# Reading a minibinder interface on ribosomal protein bL27

Target, large ribosomal subunit protein bL27: MAHKKGQGASRNGRDSESKRLGLKVGAGQRVSTGSILVRQRGTKWHPAVNVGRGKDDTLFALVDGIVVMKKTDRTYVSVIPQA

Starting binder, a helical protein of 94 residues: SEEEEEVLLYANIATLFLHFLRLKRDVENGKISEKDAVKEMEKPASKYSKKRIEKAVDYIKKNPDEILEVFGEDKKKELEEFADFLKEYAKKIQ

Structure prediction before any mutation:
């Protein structure tokens, strides 16, 4: 059984990112590796080429490049390397 | 799936078009000759089979507005030139 260290003080109750969900970039926008593209709960936007997905469904760029989006039945987000 | 295939094809087209636009600008700015620009454009295009290039040309001709949404409506002529380049390139490869 893993121990949890106790903090005597109340946890910091600051609500850091939950109120700022949504698309953070536009199509054609230049981004760098690691840039947050979408903050979401669930997969409203889907990762495609050169886009990673975090455990919290955040989408982020895997390369430097230009954001493109393709809407089918779903919306896919890709990053195209800048030439 | 067919959906995933279309998404990938779109990304391939966008990638190649970005290279094309950059090289066209380099020619206009005198940084490279037209002949050398063609050679440089063929490098990224060579990653794709003749069949893939032909599919890309067909997609561009049927769906130009989807591409122009990203690159700007003012790039319509450049997109047409790009499709023509790819069409001629496909004739040269097996």
């Amino acid at each position: 059984m893993a121990h949890k260290k106790g903090q005597g003080a109340s946890r910091n109750g600051r609500d850091s990112e939950s109120k700022r969900l949504g698309l953070k970039v536009g199509a054609g926008q230049r981004v760098s590796t690691g840039s947050i593209l979408v903050r979401q709960r669930g997969t409203k936007w889907h990762p495609a080429v050169n886009v990673g997905r975090g455990k919290d469904d955040t989408l982020f760029a895997l390369v430097d490049g230009i954001v493109v989006m393709k809407k089918t039945d779903r919306t896919y987000v890709s990053v195209i390397p800048q030439a | 799936s067919e959906e995933e295939e279309e998404v990938l094809l779109y990304a391939n087209i966008a990638t190649l078009f970005l290279h094309f636009l950059r090289l066209k600008r380099d020619v206009e700015n005198g940084k490279i000759s037209e002949k050398d620009a063609v050679k440089e454009m063929e490098k990224p295009a060579s990653k794709y089979s003749k069949k893939r290039i032909e599919k890309a040309v067909d997609y561009i001709k049927k769906n130009p507005d989807e591409i122009l949404e990203v690159f700007g409506e003012d790039k319509k002529k450049e997109l047409e030139e790009f499709a023509d380049f790819l069409k001629e390139y496909a004739k040269k490869i097996q």

The site on the target includes strands carrying Val68, Lys70, Tyr76 and Ile80, and loops carrying Val49, Thr72, Arg74, Gln82 and Ala83. The binder meets it mainly with helix 1, joined by residues from helices 3 and 4.

All structures and outcomes here are computed rather than measured, so every effect on binding is a prediction. Each design makes one change to the running best, initially the starting binder, and is compared with it.

## 1. Glu6 to Tyr

What happens when binder Glu6, in helix 1, becomes Tyr?

Result: The design is predicted to bind worse. Glu6 lies against target Lys70 and forms a salt bridge with it, whereas the Tyr variant has no reliable modelled placement. Losing the negative charge beside that lysine is a likely cause.

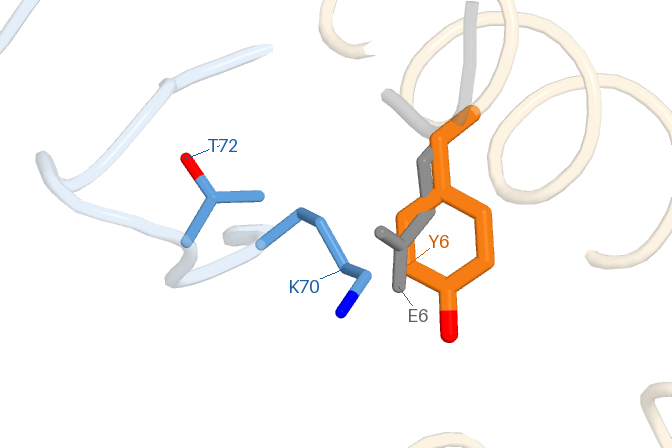
Binder Glu6 to Tyr near target Lys70 and Thr72, with the old side chain gray, the new one orange and target residues blue. Each close-up shows one of several predicted models, with close polar atoms joined by dashes; a bond that most other predictions lack is treated as absent in the text.

## 2. Asn29 to Glu

How does changing binder Asn29 to Glu, late in helix 1, affect the complex?

Result: Predicted affinity is essentially unchanged. Neither side chain keeps steady contact with the target. Binder Arg22 stops touching target Ala83, at no evident cost.

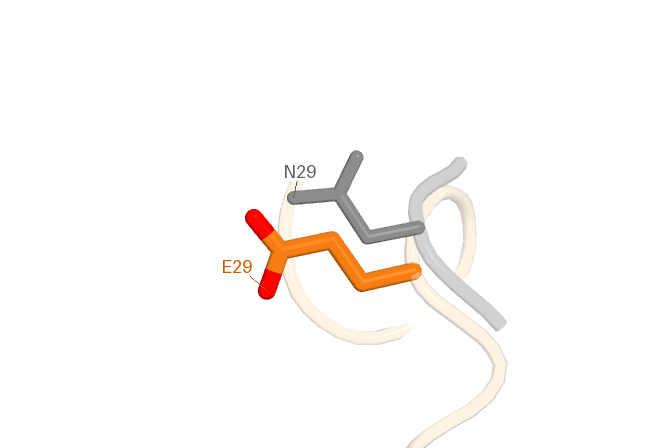
Binder Asn29 to Glu, with no target residue near enough to draw.

## 3. Tyr10 to Lys

What follows from changing binder Tyr10 to Lys in helix 1?

Result: The change is expected to reduce affinity sharply. The Tyr ring rests on target Val68 and Lys70; with Lys, the model finds no convincing arrangement. Lys lacks the broad aromatic surface and would bring a positive charge near the target's own, and either could hurt.

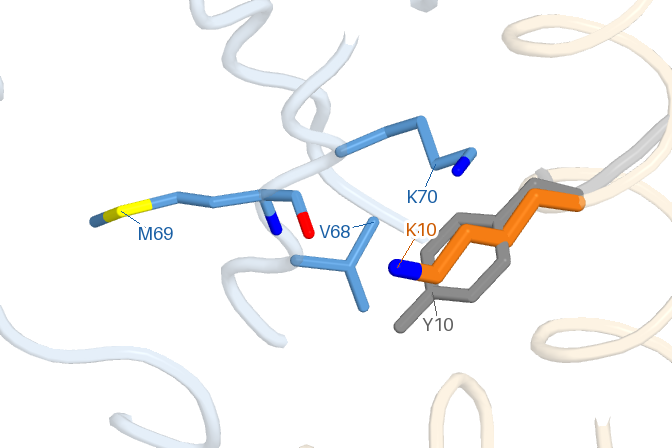
Binder Tyr10 to Lys, laid onto the earlier design's pose, beside target Val68, Met69 and Lys70.

## 4. Leu18 to Thr

How does the binder fare with Leu18, in helix 1, changed to Thr?

Result: It is predicted to bind far more weakly. Leu18 leans on target Gln82, while the Thr variant's position on the target is uncertain. Thr is shorter and branches next to the backbone, so it may fail to reach this loop.

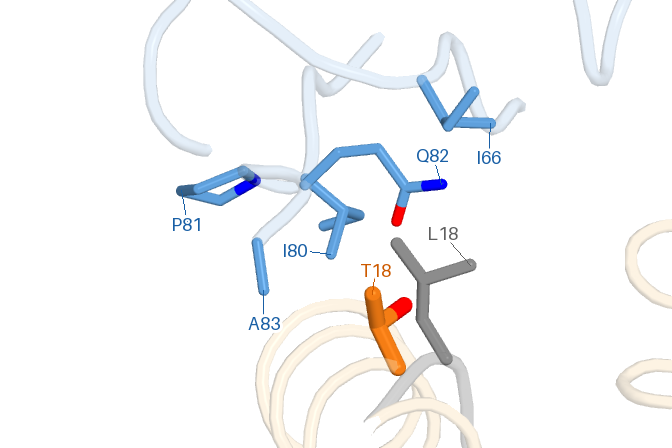
Binder Leu18 to Thr near target Ile80, Pro81, Gln82 and Ala83.

## 5. His19 to Phe

What is the effect of changing binder His19 to Phe in helix 1?

Result: The change is predicted to be tolerated, without a gain. Both rings touch target Ala83, suggesting that the polar nitrogens of His are dispensable here.

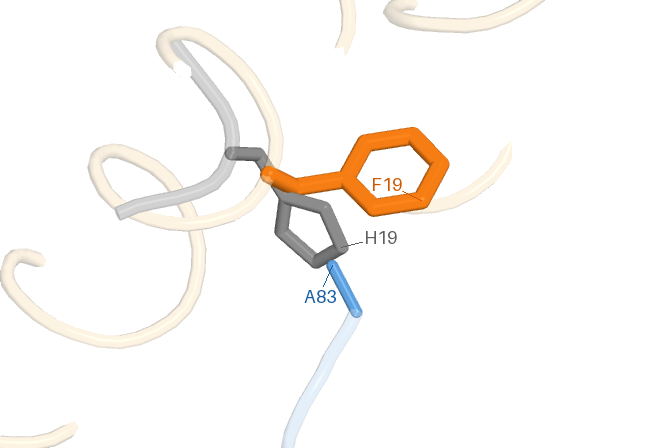
Binder His19 to Phe beside target Ala83.

## 6. Glu66 to Tyr

In helix 4, what comes of changing binder Glu66 to Tyr?

Result: The modelled interaction gets much weaker. Glu66 forms a salt bridge with target Lys70, and the Tyr variant yields no trustworthy complex. As at binder position 6, a bulky neutral ring seems a poor substitute for a carboxylate facing this lysine.

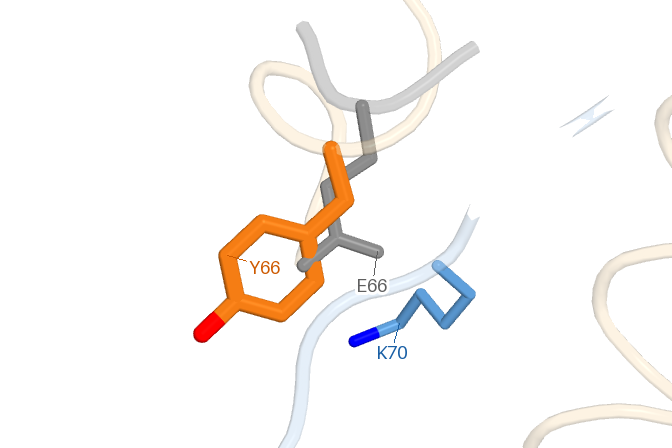
Binder Glu66 to Tyr beside target Lys70.

## 7. His19 to Tyr

What happens if binder His19, in helix 1, changes to Tyr?

Result: The design is predicted to bind about as well as the running best. His rests against target Ala83, whereas Tyr only grazes it. Together with the Phe design, this suggests that the contact contributes little.

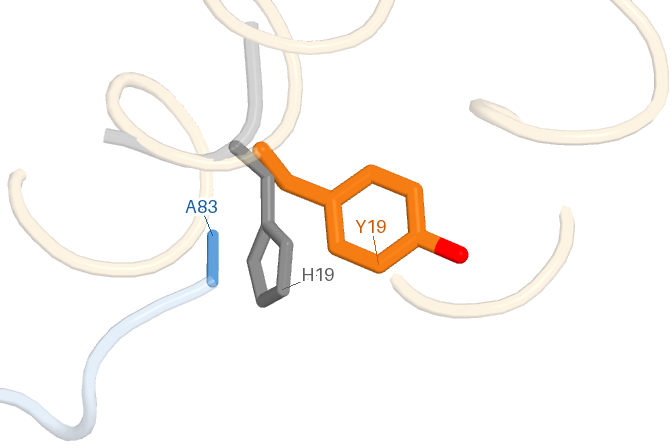
Binder His19 to Tyr beside target Ala83.

## 8. Glu4 to Met

Near the start of helix 1, what does changing binder Glu4 to Met do?

Result: It is expected to enhance affinity, and this design becomes the running best. Glu4 has no lasting contact with the target, but Met4 settles against target Tyr76. A flexible, nonpolar side chain plausibly suits that ring better than a carboxylate, which favors water.

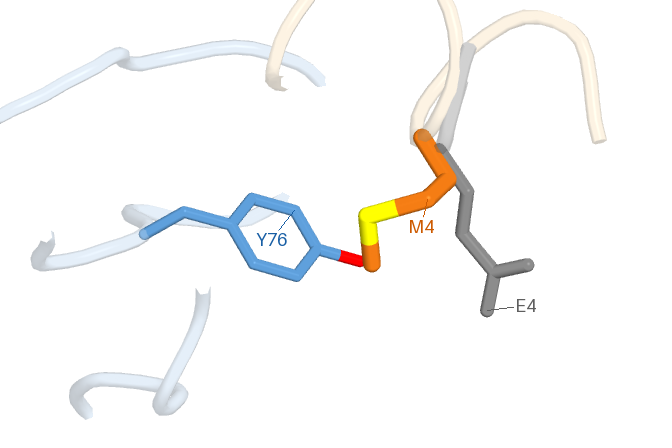
Binder Glu4 to Met beside target Tyr76.

## 9. Val7 to Ala

With Met4 in place, what follows from changing binder Val7 to Ala in helix 1?

Result: The design is predicted to bind more weakly. Ala still touches target Lys70 and Tyr76, as Val does, but binder Glu3 loses its hydrogen bonds to target Thr72 and the backbone of Arg74. The smaller side chain may fill the space less well and let this end of the helix shift.

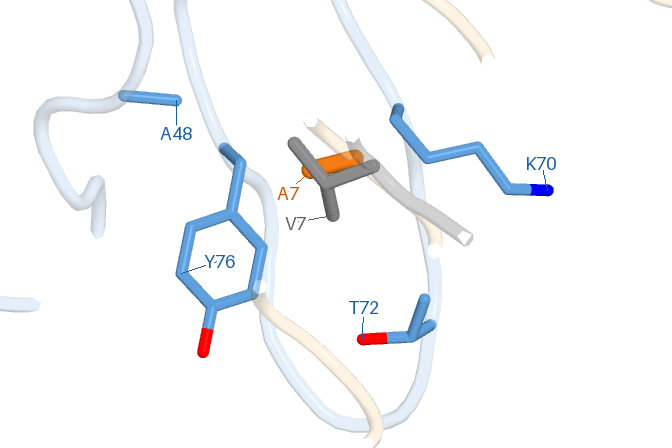
Binder Val7 to Ala among target Ala48, Lys70, Thr72 and Tyr76.

## 10. Tyr10 to Gly

How does changing binder Tyr10 to Gly, in helix 1, play out?

Result: The change is predicted to be severely damaging. Gly removes the ring that covers target Val68 and Lys70, and no dependable binding geometry emerges. Gly can also destabilize a helix, but since Lys fares badly too, the missing ring is the simplest shared explanation.

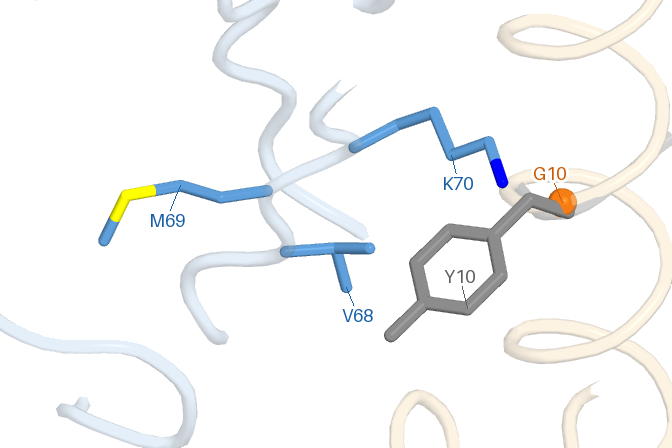
Binder Tyr10 to Gly near target Val68, Met69 and Lys70.

## 11. Thr15 to Val

What comes of changing binder Thr15 to Val, midway along helix 1?

Result: The design is predicted to bind far worse. Thr15 sits against target Ile80, and the Val variant cannot be placed with confidence. Val is similar in shape and might seem well suited to Ile, so the contacts do not explain this outcome.

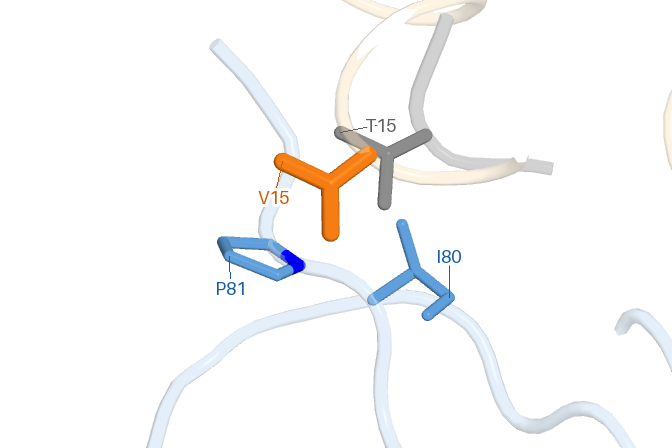
Binder Thr15 to Val near target Ile80 and Pro81.

## 12. Val7 to Phe

What is the effect of changing binder Val7 to Phe in helix 1?

Result: A large drop in affinity is expected. Val fits against target Lys70 and Tyr76, whereas Phe leaves the docking unresolved. Read alongside the Ala design, this suggests a space of limited size, underfilled by Ala and crowded by Phe.

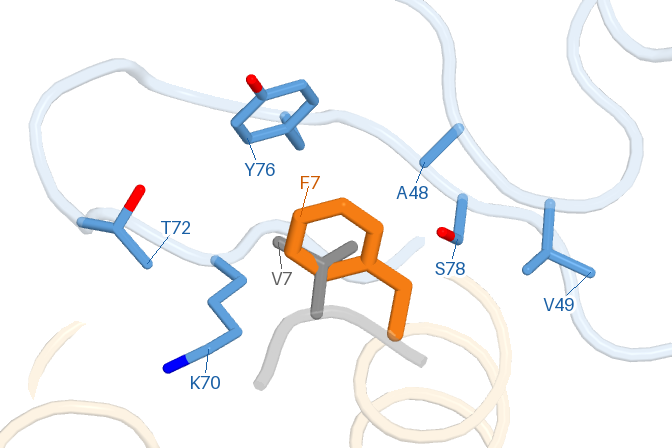
Binder Val7 to Phe among target Val49, Lys70, Thr72 and Tyr76.

## 13. Leu18 to Gln

How does the binder fare with Leu18, in helix 1, changed to Gln?

Result: It is predicted to bind more tightly and becomes the running best, retaining Met4. Where Leu simply touches target Gln82, the new Gln lies against Gln82 and Ala83 and hydrogen-bonds to Gln82 and the backbone of Pro81 and Ala83. Binder Ala14 also picks up contact with target Ile80.

Thr is polar too, so polarity alone seems insufficient. Gln probably combines the necessary reach with an amide that can pair with exposed backbone.

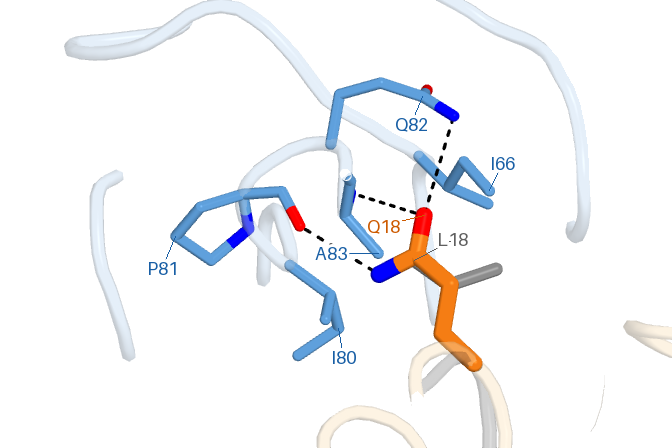
Binder Leu18 to Gln near target Ile80, Pro81, Gln82 and Ala83.

## 14. Ala11 to Val

With Met4 and Gln18 in place, what does changing binder Ala11 to Val in helix 1 do?

Result: The modelled interaction gets stronger, making this the running best. Both side chains touch target Val49, but Val offers more nonpolar surface and probably fills the gap better. Target Ile80 also trades its contact with binder Ala14 for one with binder Gln18.

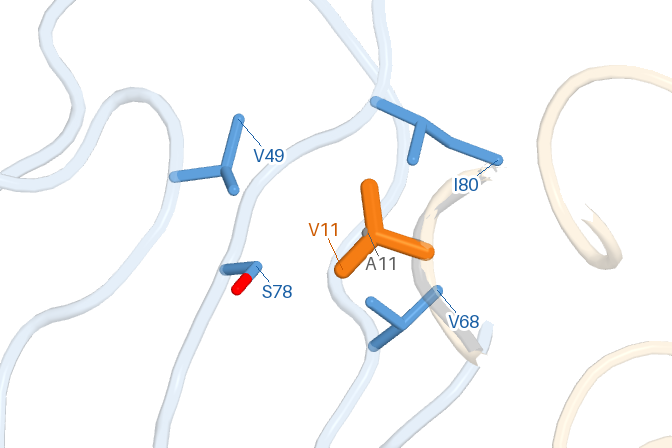
Binder Ala11 to Val among target Val49, Val68, Ser78 and Ile80.

## 15. Val70 to Ile

In helix 4, what happens when binder Val70 becomes Ile?

Result: The change is predicted to be tolerated but brings no advantage, so Val stays. Either residue rests on target Val68, and the extra carbon of Ile finds no new partner.

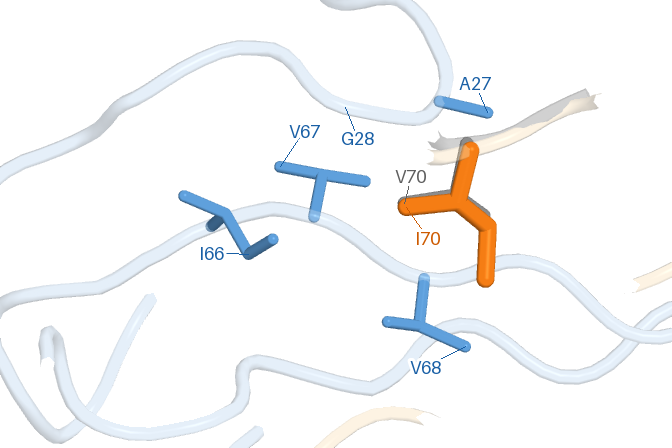
Binder Val70 to Ile near target Ile66, Val67 and Val68.

## 16. Met4 to Ile

What follows from changing binder Met4 to Ile in helix 1?

Result: Predicted affinity stays about level, and Met is kept. Ile lies against target Tyr76 just as Met does, suggesting that nonpolar character matters more here than exact shape.

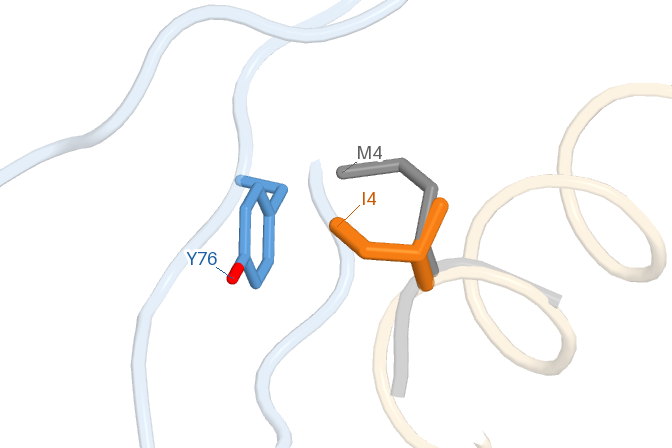
Binder Met4 to Ile beside target Tyr76.

## What this target wants

The best design overall is design 14, which carries Glu4 to Met, Leu18 to Gln and Ala11 to Val. It is predicted to bind far better than the starting binder, with a confidently modelled interface.

Final binder: SEEMEEVLLYVNIATLFQHFLRLKRDVENGKISEKDAVKEMEKPASKYSKKRIEKAVDYIKKNPDEILEVFGEDKKKELEEFADFLKEYAKKIQ

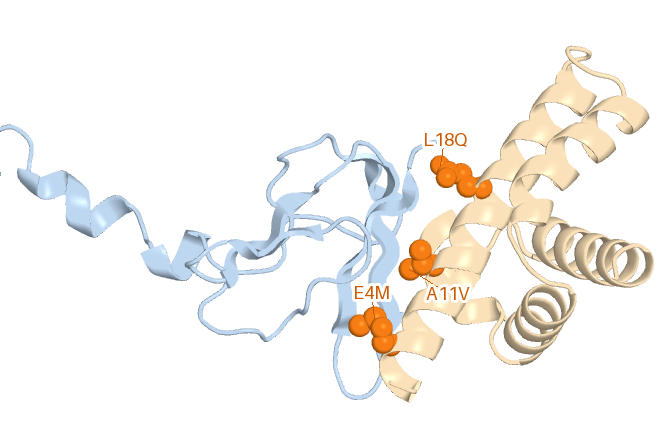
The whole final complex, with the target pale blue, the binder pale orange and the side chains that differ from the start as orange spheres.

The predictions favor surrounding target Lys70 with acidic side chains at binder positions 6 and 66 and an aromatic ring at position 10, which also covers target Val68. Binder Tyr59 hydrogen-bonds to the same lysine, and binder Glu3 makes polar contacts around target Thr72 to Tyr76, including a salt bridge with Arg74, though neither position is varied.

They also favor well-fitted nonpolar side chains: Met or Ile at binder position 4 against target Tyr76, Val at 7 against Lys70 and Tyr76, and Val at 11 against Val49. At binder position 18, the long, polar Gln is preferred for the backbone around target Pro81 to Ala83. Binder positions 19, 29 and 70 accept the alternatives tried without predicted gain.

In the binder, the predictions argue against trading Glu6 or Glu66 for Tyr, removing the ring at position 10, shrinking or greatly enlarging Val7, and shortening position 18 to Thr. They also favor Thr over Val at position 15, for reasons that remain unclear.